# Editing a helical minibinder against a peroxiredoxin

The site on this thioredoxin-dependent peroxiredoxin from Bacillota posed a problem of mixed chemistry. A proline and a tyrosine offered rings to pack against, but they lay among charged and polar side chains that are costly to strip of water.

Target sequence: MLEEGMKAPDFTLPDKDGNAVRLSDYLGKKVVLYCYPKDNTPGCSRQAAAFAHYYWEFCDQGVIIIGLSKDSEASHRKFAEKYDLPFMLLSDSEHKTLEDYGVWQKKKSGGKVVRTTFLIDEKGNLEKIWRKVKPDQNAGEILSYLKQ

Starting binder: QSKAEREQELLDELVQTKESIPEAARFAEEYRQQAEAAGSGDPAARRGNAQMSRHFANLGKELVRKYPRLQRELAEVRAQ

Folding the sequences together gives this model.
């Protein structure tokens, strides 16, 4: 189980356009990595919309927002277009990164992502973890934490 | 993918879809109320919340159509 103070597992995953995005390329900036179950479900759509609503406040804090799910790049492209999402969505289709972050809960027929958000500091370490988050409250919780 | 794995996948998706319908309706109503509360005094907020209300309402309609389709797919798998 990942804990605050540990190094965030590195990854390289495709964005909605197939570009490889590496976590360690963001050293020097804080990263909000929010892991969610599935595109276009009501909870995940609400969470994405909340992050979009607060996007410029996160930018003012110097914070990068990354959404992570097992959905395909094509699914992410449609999802980002539908909700006008200004931040990155990364595809972990083999759920390896989700497993490395300890948020992949195995089921009889594959698995499910436990809705979890990681704040990764400028040195690449886990600064704060919100587990089993409520989709409509999480973006505000993080922003409140960052402003304290 | 085995027949048993596909069957369980469809059962799980049916549960998720059934649970998501009232959630979509709730979010649609919440955004509708926020748009109404903004009124003529904040037209950008009114438009933005109204658009989000429509997105969730449409998602709810999509889920309602999806549920019987999943039931038919499950029946087809079980008949194999």
């Amino acid at each position: 189980m990942l804990e605050e103070g540990m190094k965030a597992p590195d990854f390289t995953l495709p964005d909605k356009d197939g570009n490889a995005v590496r976590l360690s390329d963001y050293l020097g900036k804080k990263v909000v990595l929010y892991c969610y179950p599935k595109d276009n479900t009501p909870g995940c759509s609400r969470q994405a919309a909340a992050f979009a609503h607060y996007y410029w406040e996160f930018c003012d804090q110097g914070v990068i927002i990354i959404g992570l799910s097992k959905d395909s790049e094509a699914s992410h492209r449609k999802f980002a277009e539908k909700y006008d999402l200004p931040f990155m969505l990364l595809s972990d289709s083999e759920h390896k990164t989700l497993e490395d972050y300890g948020v992949w809960q195995k089921k009889k027929s594959g698995g499910k992502v436990v809705r979890t958000t990681f704040l990764i500091d400028e040195k690449g370490n886990l600064e704060k973890i919100w587990r089993k988050v409520k989709p409509d409250q999480n973006a505000g919780e993080i922003l409140s934490y960052l402003k304290q | 993918q085995s027949k048993a794995e596909r069957e369980q996948e469809l059962l799980d998706e049916l549960v998720q879809t059934k649970e998501s319908i009232p959630e979509a309706a709730r979010f649609a109503e919440e955004y509708r109320q926020q748009a109404e509360a903004a009124g003529s005094g904040d037209p950008a907020a009114r438009r933005g919340n109204a658009q989000m209300s429509r997105h969730f309402a449409n998602l709810g309609k999509e889920l309602v159509r999806k549920y019987p389709r999943l039931q038919r797919e499950l029946a087809e798998v079980r008949a194999q």

All structures were computed, and every binding outcome was a prediction from a modeled interface, not a measurement. Edits were made in the binder, and each variant was compared with the parent sequence, the best design up to that point.

## 1. Positions 9 and 59

Glutamate 9 to valine was paired with leucine 59 to valine. Glu9, in helix 1, had grazed target Ser109; Leu59, in helix 2, had rested against target Asn40 and Pro42. The variant was predicted to bind far more weakly. It had no reliable pose, and neither edit could be blamed alone.

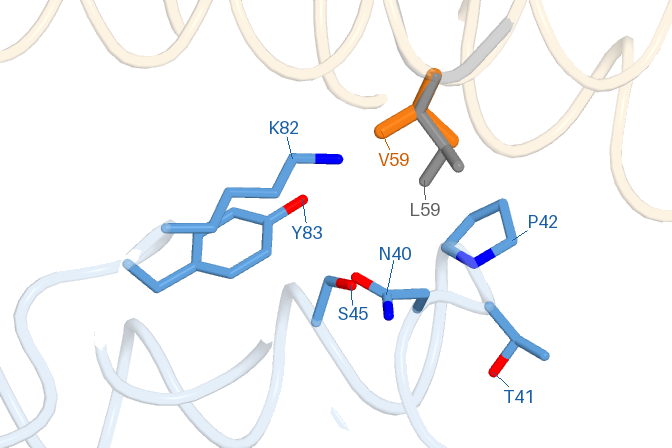
Leucine 59 to valine on the parent's pose near target Asn40 and Pro42, with the old side chain gray, the new orange and the target blue. These views use one predicted model apiece and draw its polar contacts as dashes; the text follows the consensus of the predictions, so the two can differ.

## 2. Positions 9, 24 and 59

The edits were glutamate 9 to serine, alanine 24 to proline and leucine 59 to alanine. Like Leu59, Ala24 in helix 1 had touched target Pro42. Predicted binding was essentially unchanged, and the parent sequence stayed. The binder sat differently, however, with Pro24 against target Trp56 and no lasting contact from Ser9 or Ala59, so the original pose had not been shown to tolerate these edits.

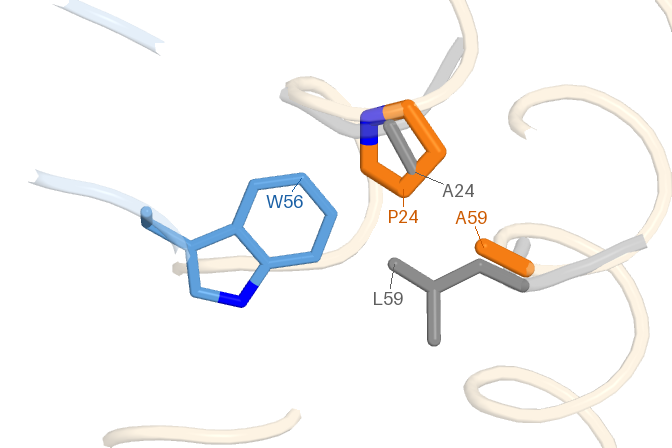
Leucine 59 to alanine and alanine 24 to proline, with target Trp56 and the parent overlaid on the new pose.

## 3. Positions 8, 24 and 63

Glutamine 8 to glutamate accompanied alanine 24 to arginine and leucine 63 to tyrosine. Gln8 had met target Lys108, and the other two target Pro42. A much weaker binder was expected. No dependable pose emerged, possibly because the larger side chains crowded the proline.

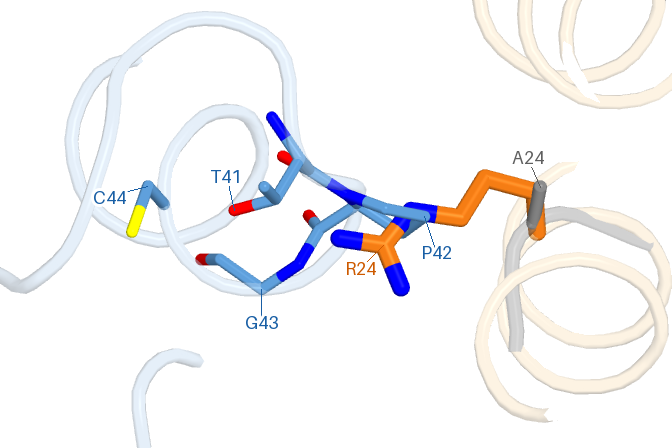
Alanine 24 to arginine on the parent's pose, near target Pro42 and Gly43.

## 4. Position 20

Serine 20 to aspartate altered a helix 1 residue lying against target Pro42. This variant was predicted to bind far more tightly and became the parent sequence. Asp20 touched the same proline, so the contacts did not explain the gain. A negative charge may have suited the lysine-rich site.

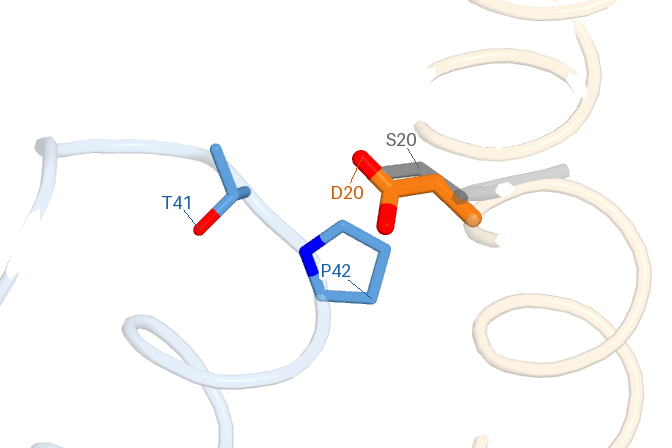
Serine 20 to aspartate beside target Thr41 and Pro42.

## 5. Position 46

Arginine 46 to glutamine, in the binder's helix 2, replaced a residue without a persistent target partner. Expected binding stayed level, and the edit was not kept. Gln46 found no partner either, suggesting that this position mattered little, although binder Gln8 picked up target Ser109.

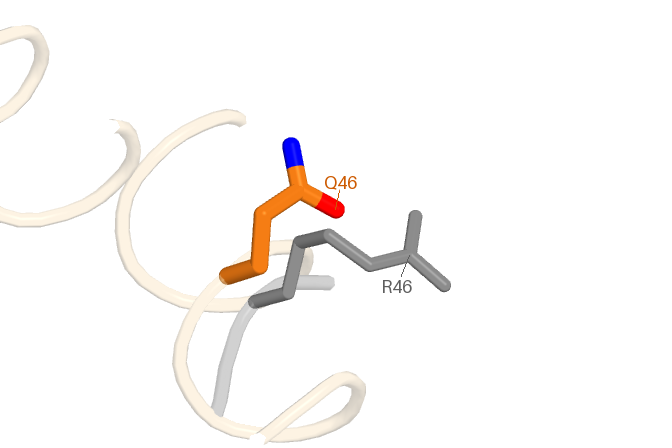
Binder arginine 46 to glutamine, with no target residue close enough to draw.

## 6. Positions 23 and 27

Glutamate 23 to glutamine came with phenylalanine 27 to isoleucine, both in helix 1. Each old residue had contacted target Pro42, and Phe27 also target Arg46. The prediction was for much weaker binding.

The replacements kept those contacts, but binder Tyr31 lost its hydrogen bond and packing with target Arg46. New salt bridges, from binder Glu13 to target Lys38 and binder Glu30 to target Arg46, evidently did not compensate. The missing ring may have helped position that arginine.

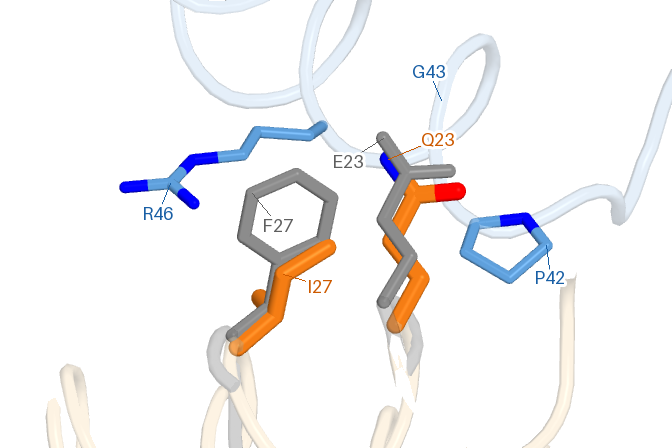
Phenylalanine 27 to isoleucine and glutamate 23 to glutamine near target Pro42 and Arg46.

## 7. Positions 5 and 31

This variant combined glutamate 5 to tryptophan with tyrosine 31 to isoleucine. Glu5 had brushed target Ser109, while Tyr31 had hydrogen-bonded to target Arg46 and lain against it. It was expected to be a far weaker binder. Trp5 and Ile31 packed against the same respective partners, but isoleucine lacks a hydroxyl, and the lost hydrogen bond plausibly contributed.

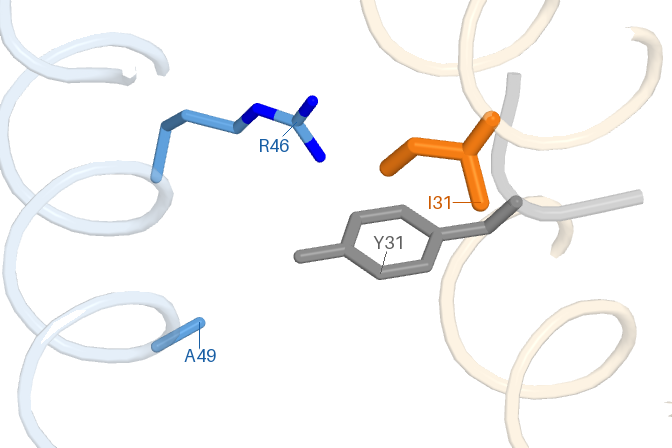
Tyrosine 31 to isoleucine near target Arg46 and Ala49.

## 8. Positions 20 and 24

Aspartate 20 to phenylalanine and alanine 24 to aspartate changed two neighbors of target Pro42. Predicted binding fell steeply, and no trustworthy pose was found. Removing the favorable aspartate, or pressing a new charge against the proline ring, could each have been costly.

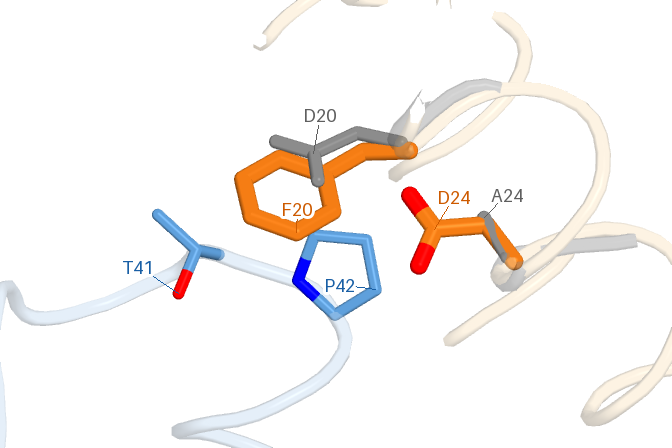
Aspartate 20 to phenylalanine and alanine 24 to aspartate on the parent's pose, by target Thr41 and Pro42.

## 9. Positions 23 and 52

Glutamate 23 to phenylalanine was tried with methionine 52 to phenylalanine. Glu23 had touched target Pro42, and Met52, in helix 2, target Tyr83. The pair was predicted to bind much more weakly. The binder relocated, setting Phe23 on target Trp56 and Phe52 among target Tyr26, Ile64 and Met88. The added rings may have favored another hydrophobic patch.

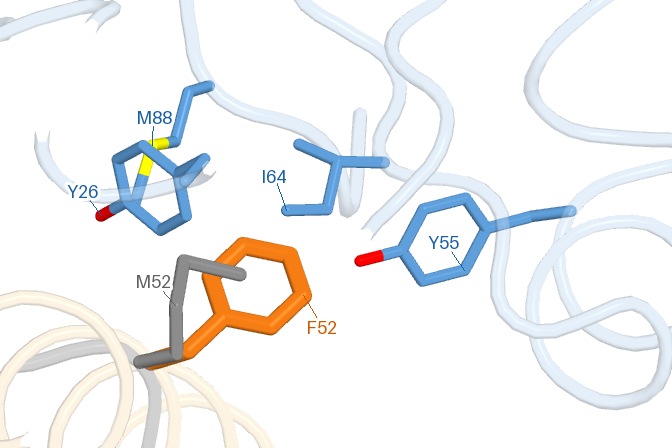
Methionine 52 to phenylalanine near target Tyr26, Ile64 and Met88, with the parent overlaid on the new pose.

## 10. Positions 12, 27 and 56

Aspartate 12 to arginine joined phenylalanine 27 to lysine and phenylalanine 56 to tryptophan. Asp12 had skimmed target Ser109; both phenylalanines had covered target Pro42 and Arg46. A far weaker binder was expected, and its placement was uncertain. Positive charge near the target's arginine and excess bulk at position 56 were both possible causes.

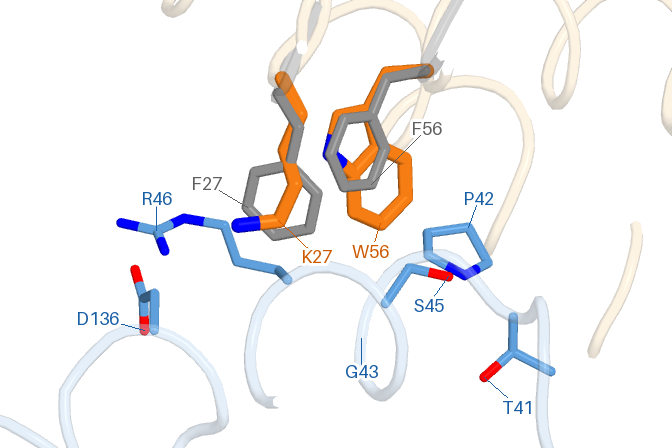
Phenylalanine 56 to tryptophan and phenylalanine 27 to lysine on the parent's pose, near target Pro42 and Arg46.

## 11. Positions 52 and 59

Methionine 52 to aspartate and leucine 59 to lysine replaced the helix 2 contacts with target Tyr83 and with target Asn40 and Pro42, respectively. The variant was predicted to bind far more weakly and lacked a convincing pose. Burying charges where nonpolar side chains had sat was probably unfavorable.

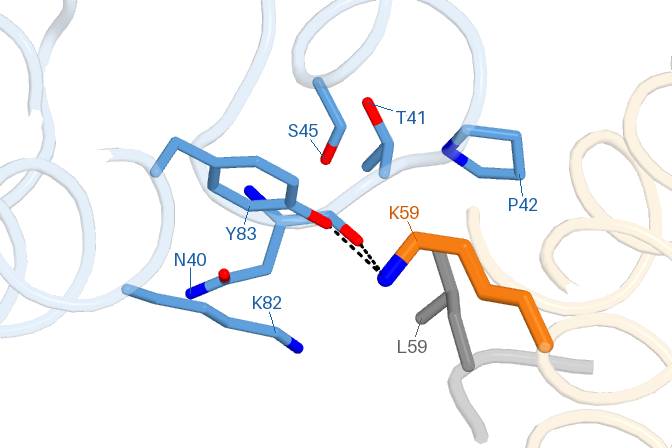
Leucine 59 to lysine near target Asn40, Pro42 and Tyr83.

## 12. Position 56

Phenylalanine 56 to tyrosine added a hydroxyl to the helix 2 ring that lay against target Pro42, Ser45 and Arg46. That alone made the expected binding much weaker. No pose could be assigned with confidence; perhaps the hydroxyl had neither room nor a hydrogen-bond partner.

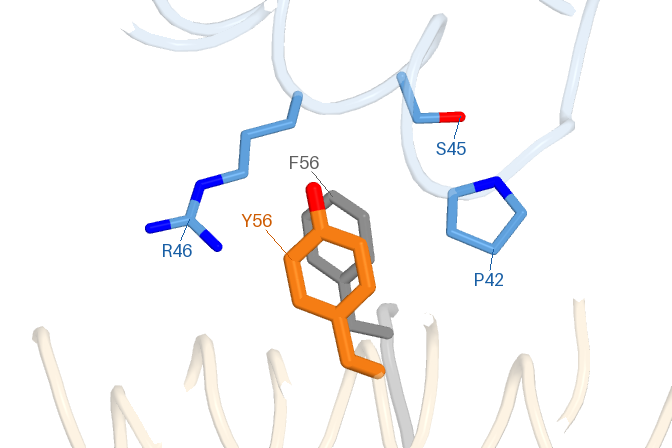
Phenylalanine 56 to tyrosine beside target Pro42, Ser45 and Arg46.

## 13. Positions 5, 12 and 24

Helix 1 received glutamate 5 to arginine, aspartate 12 to histidine and alanine 24 to asparagine. The acids had only just reached target Ser109, whereas Ala24 had sat against target Pro42. Binding was predicted to weaken greatly, with no settled pose. Asparagine may have fitted poorly beside the proline, though the charge changes could also have mattered.

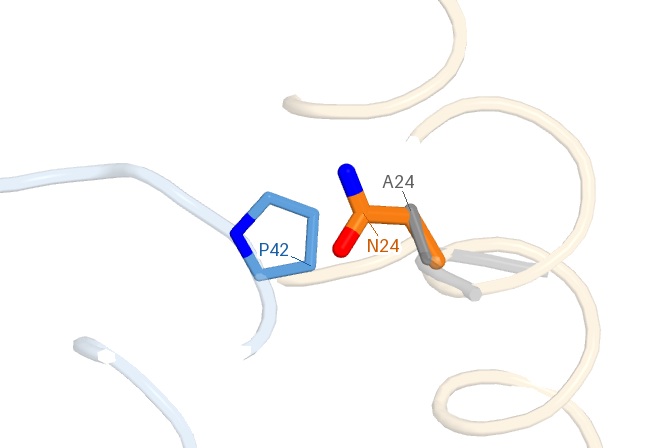
Alanine 24 to asparagine on the parent's pose, beside target Pro42.

## 14. Position 27

Phenylalanine 27 to valine removed a ring spanning target Pro42 and Arg46. The result was expected to be a much weaker binder. Val27 reached only the arginine, binder Leu63 left the proline, and binder Tyr31 again lost target Arg46, which paired with binder Glu30 and lay near the like-charged binder Arg26. The ring therefore seemed to support its neighbors' contacts too.

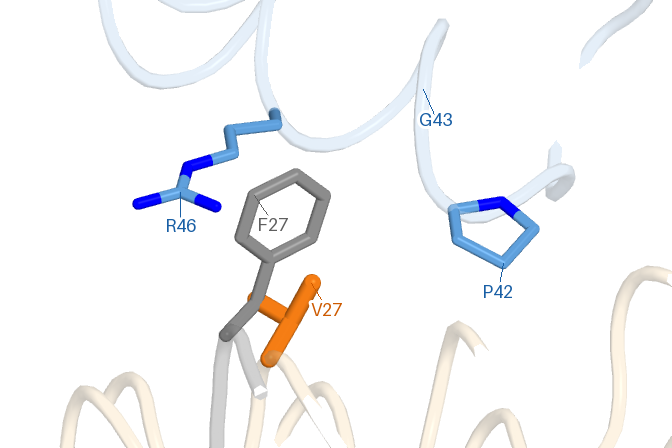
Phenylalanine 27 to valine near target Pro42, Gly43 and Arg46.

## 15. Position 56

Phenylalanine 56 to leucine put a smaller hydrophobe where the ring had met target Pro42, Ser45 and Arg46. This variant was predicted to bind more weakly. Leu56 merely grazed the proline and arginine, binder Ala24 and Phe27 came off the proline, and binder Tyr31 lost its hydrogen bond. Leucine apparently underfilled the space, despite new contacts from binder Glu23 and Met52 to target Arg46.

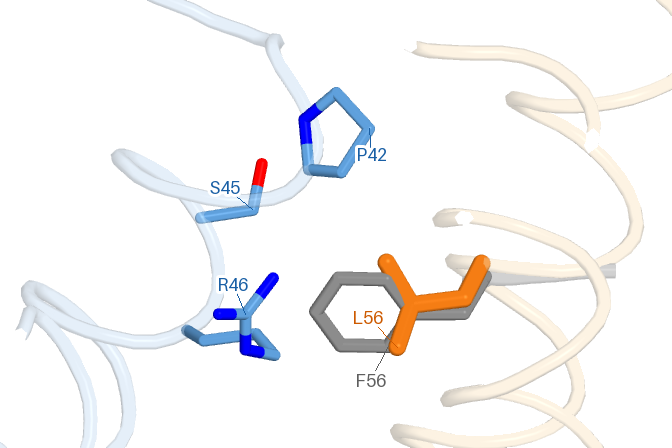
Phenylalanine 56 to leucine beside target Pro42, Ser45 and Arg46.

## 16. Positions 5 and 24

Glutamate 5 to aspartate, at a glancing contact with target Ser109, accompanied alanine 24 to leucine, against target Pro42. Far weaker binding was predicted, without a credible pose. Since the first edit preserved charge, crowding at position 24 seemed the likelier cause, though it was not tested alone.

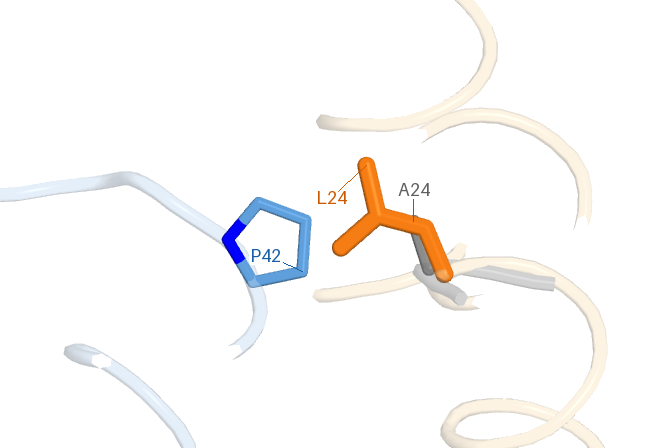
Alanine 24 to leucine on the parent's pose, beside target Pro42.

## 17. Position 59

Leucine 59 to tyrosine enlarged a side chain resting on target Asn40 and Pro42. The variant was expected to be a far weaker binder. The pose shifted, bringing Tyr59 to target Trp56 and Pro86 and breaking the hydrogen bonds from binder Tyr31 to target Arg46 and binder His55 to the target Lys82 backbone. The ring probably did not fit leucine's place.

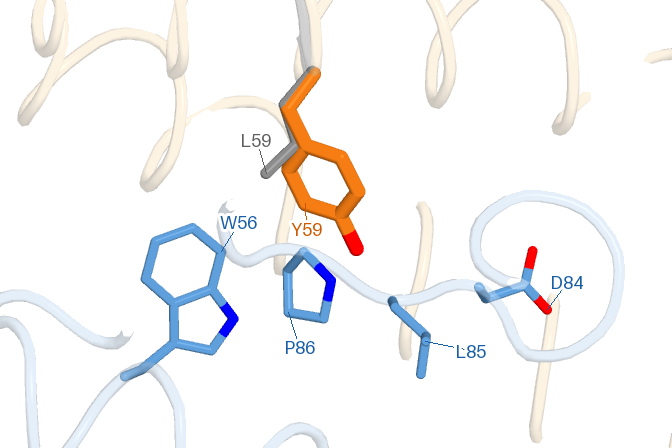
Leucine 59 to tyrosine near target Trp56 and Pro86, with the parent overlaid on the new pose.

## 18. Positions 27 and 51

Phenylalanine 27 to tyrosine was combined with glutamine 51 to lysine. Phe27 had covered target Pro42 and Arg46, while Gln51, in helix 2, had no regular partner. Predicted to bind more tightly, this variant became the parent sequence. Tyr27 preserved both ring contacts, and Lys51 formed a salt bridge with target Asp84. That charge pair may have helped, but the edits' contributions could not be separated.

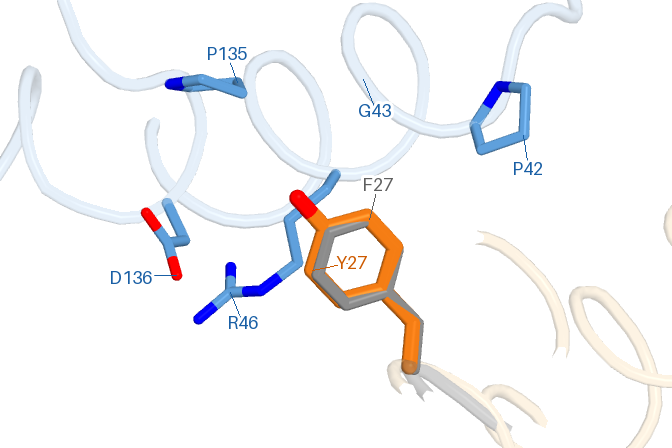
Phenylalanine 27 to tyrosine near target Pro42, Arg46 and Asp136.

## 19. Positions 8, 48 and 52

The edits were glutamine 8 to alanine, glycine 48 to lysine and methionine 52 to leucine. Gln8 had touched target Lys108 and Ser109, Gly48 nothing consistently, and Met52 target Tyr83. A stronger binder was expected, and all three were kept.

Ala8 and Leu52 retained the old partners, Lys48 brushed target His53, and binder Phe56 gained target Tyr83. Snugger packing, or a steadier helix without glycine, might have explained the gain, though no edit was isolated.

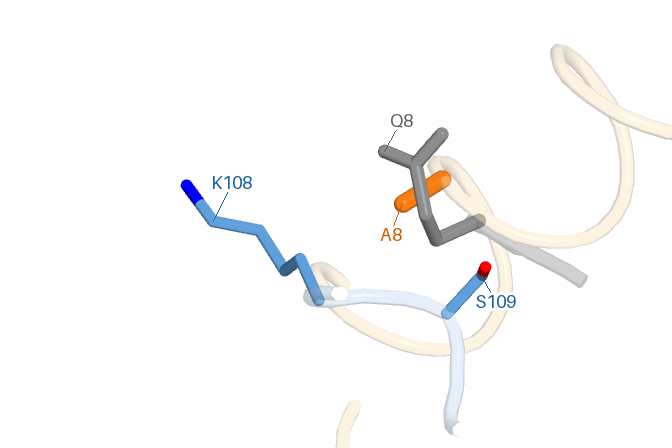
Glutamine 8 to alanine beside target Lys108 and Ser109.

## The resulting design

Variant 19 was the best overall, carrying the edits from variants 4 and 18 as well as its own. It was predicted to bind far more tightly than the starting binder, with a confidently modeled interface.

Final binder: QSKAEREAELLDELVQTKEDIPEAARYAEEYRQQAEAAGSGDPAARRKNAKLSRHFANLGKELVRKYPRLQRELAEVRAQ

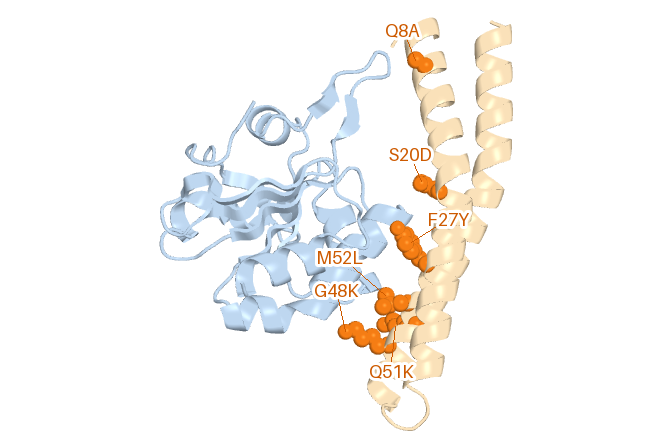
The final complex, with the target pale blue, the binder pale orange and side chains that differ from the start as orange spheres.

## What this target wanted

The predictions favored close packing around target Pro42 and Arg46. In the binder, that meant phenylalanine at 56, phenylalanine or tyrosine at 27, and tyrosine at 31 to hydrogen-bond with the arginine. A small alanine at 24 and leucines at 59 and 63 helped surround the proline, and aspartate at 20 gave the only gain traceable to one edit.

Along helix 2, the favored design placed nonpolar Leu52 on target Tyr83, His55 at the target Lys82 backbone and Lys51 opposite target Asp84. Its helix 1 also made polar links, from Asp12 to target Ser109, Gln16 to target Lys112 and Arg26 to target Asp136.

The predictions argued against small branched residues at binder position 27, tyrosine or leucine at 56, and tyrosine at 59. Combined edits warned, less directly, against bulk or charge at 24 and charges at 52 and 59. New salt bridges did not rescue predicted binding when the central aromatic packing was lost.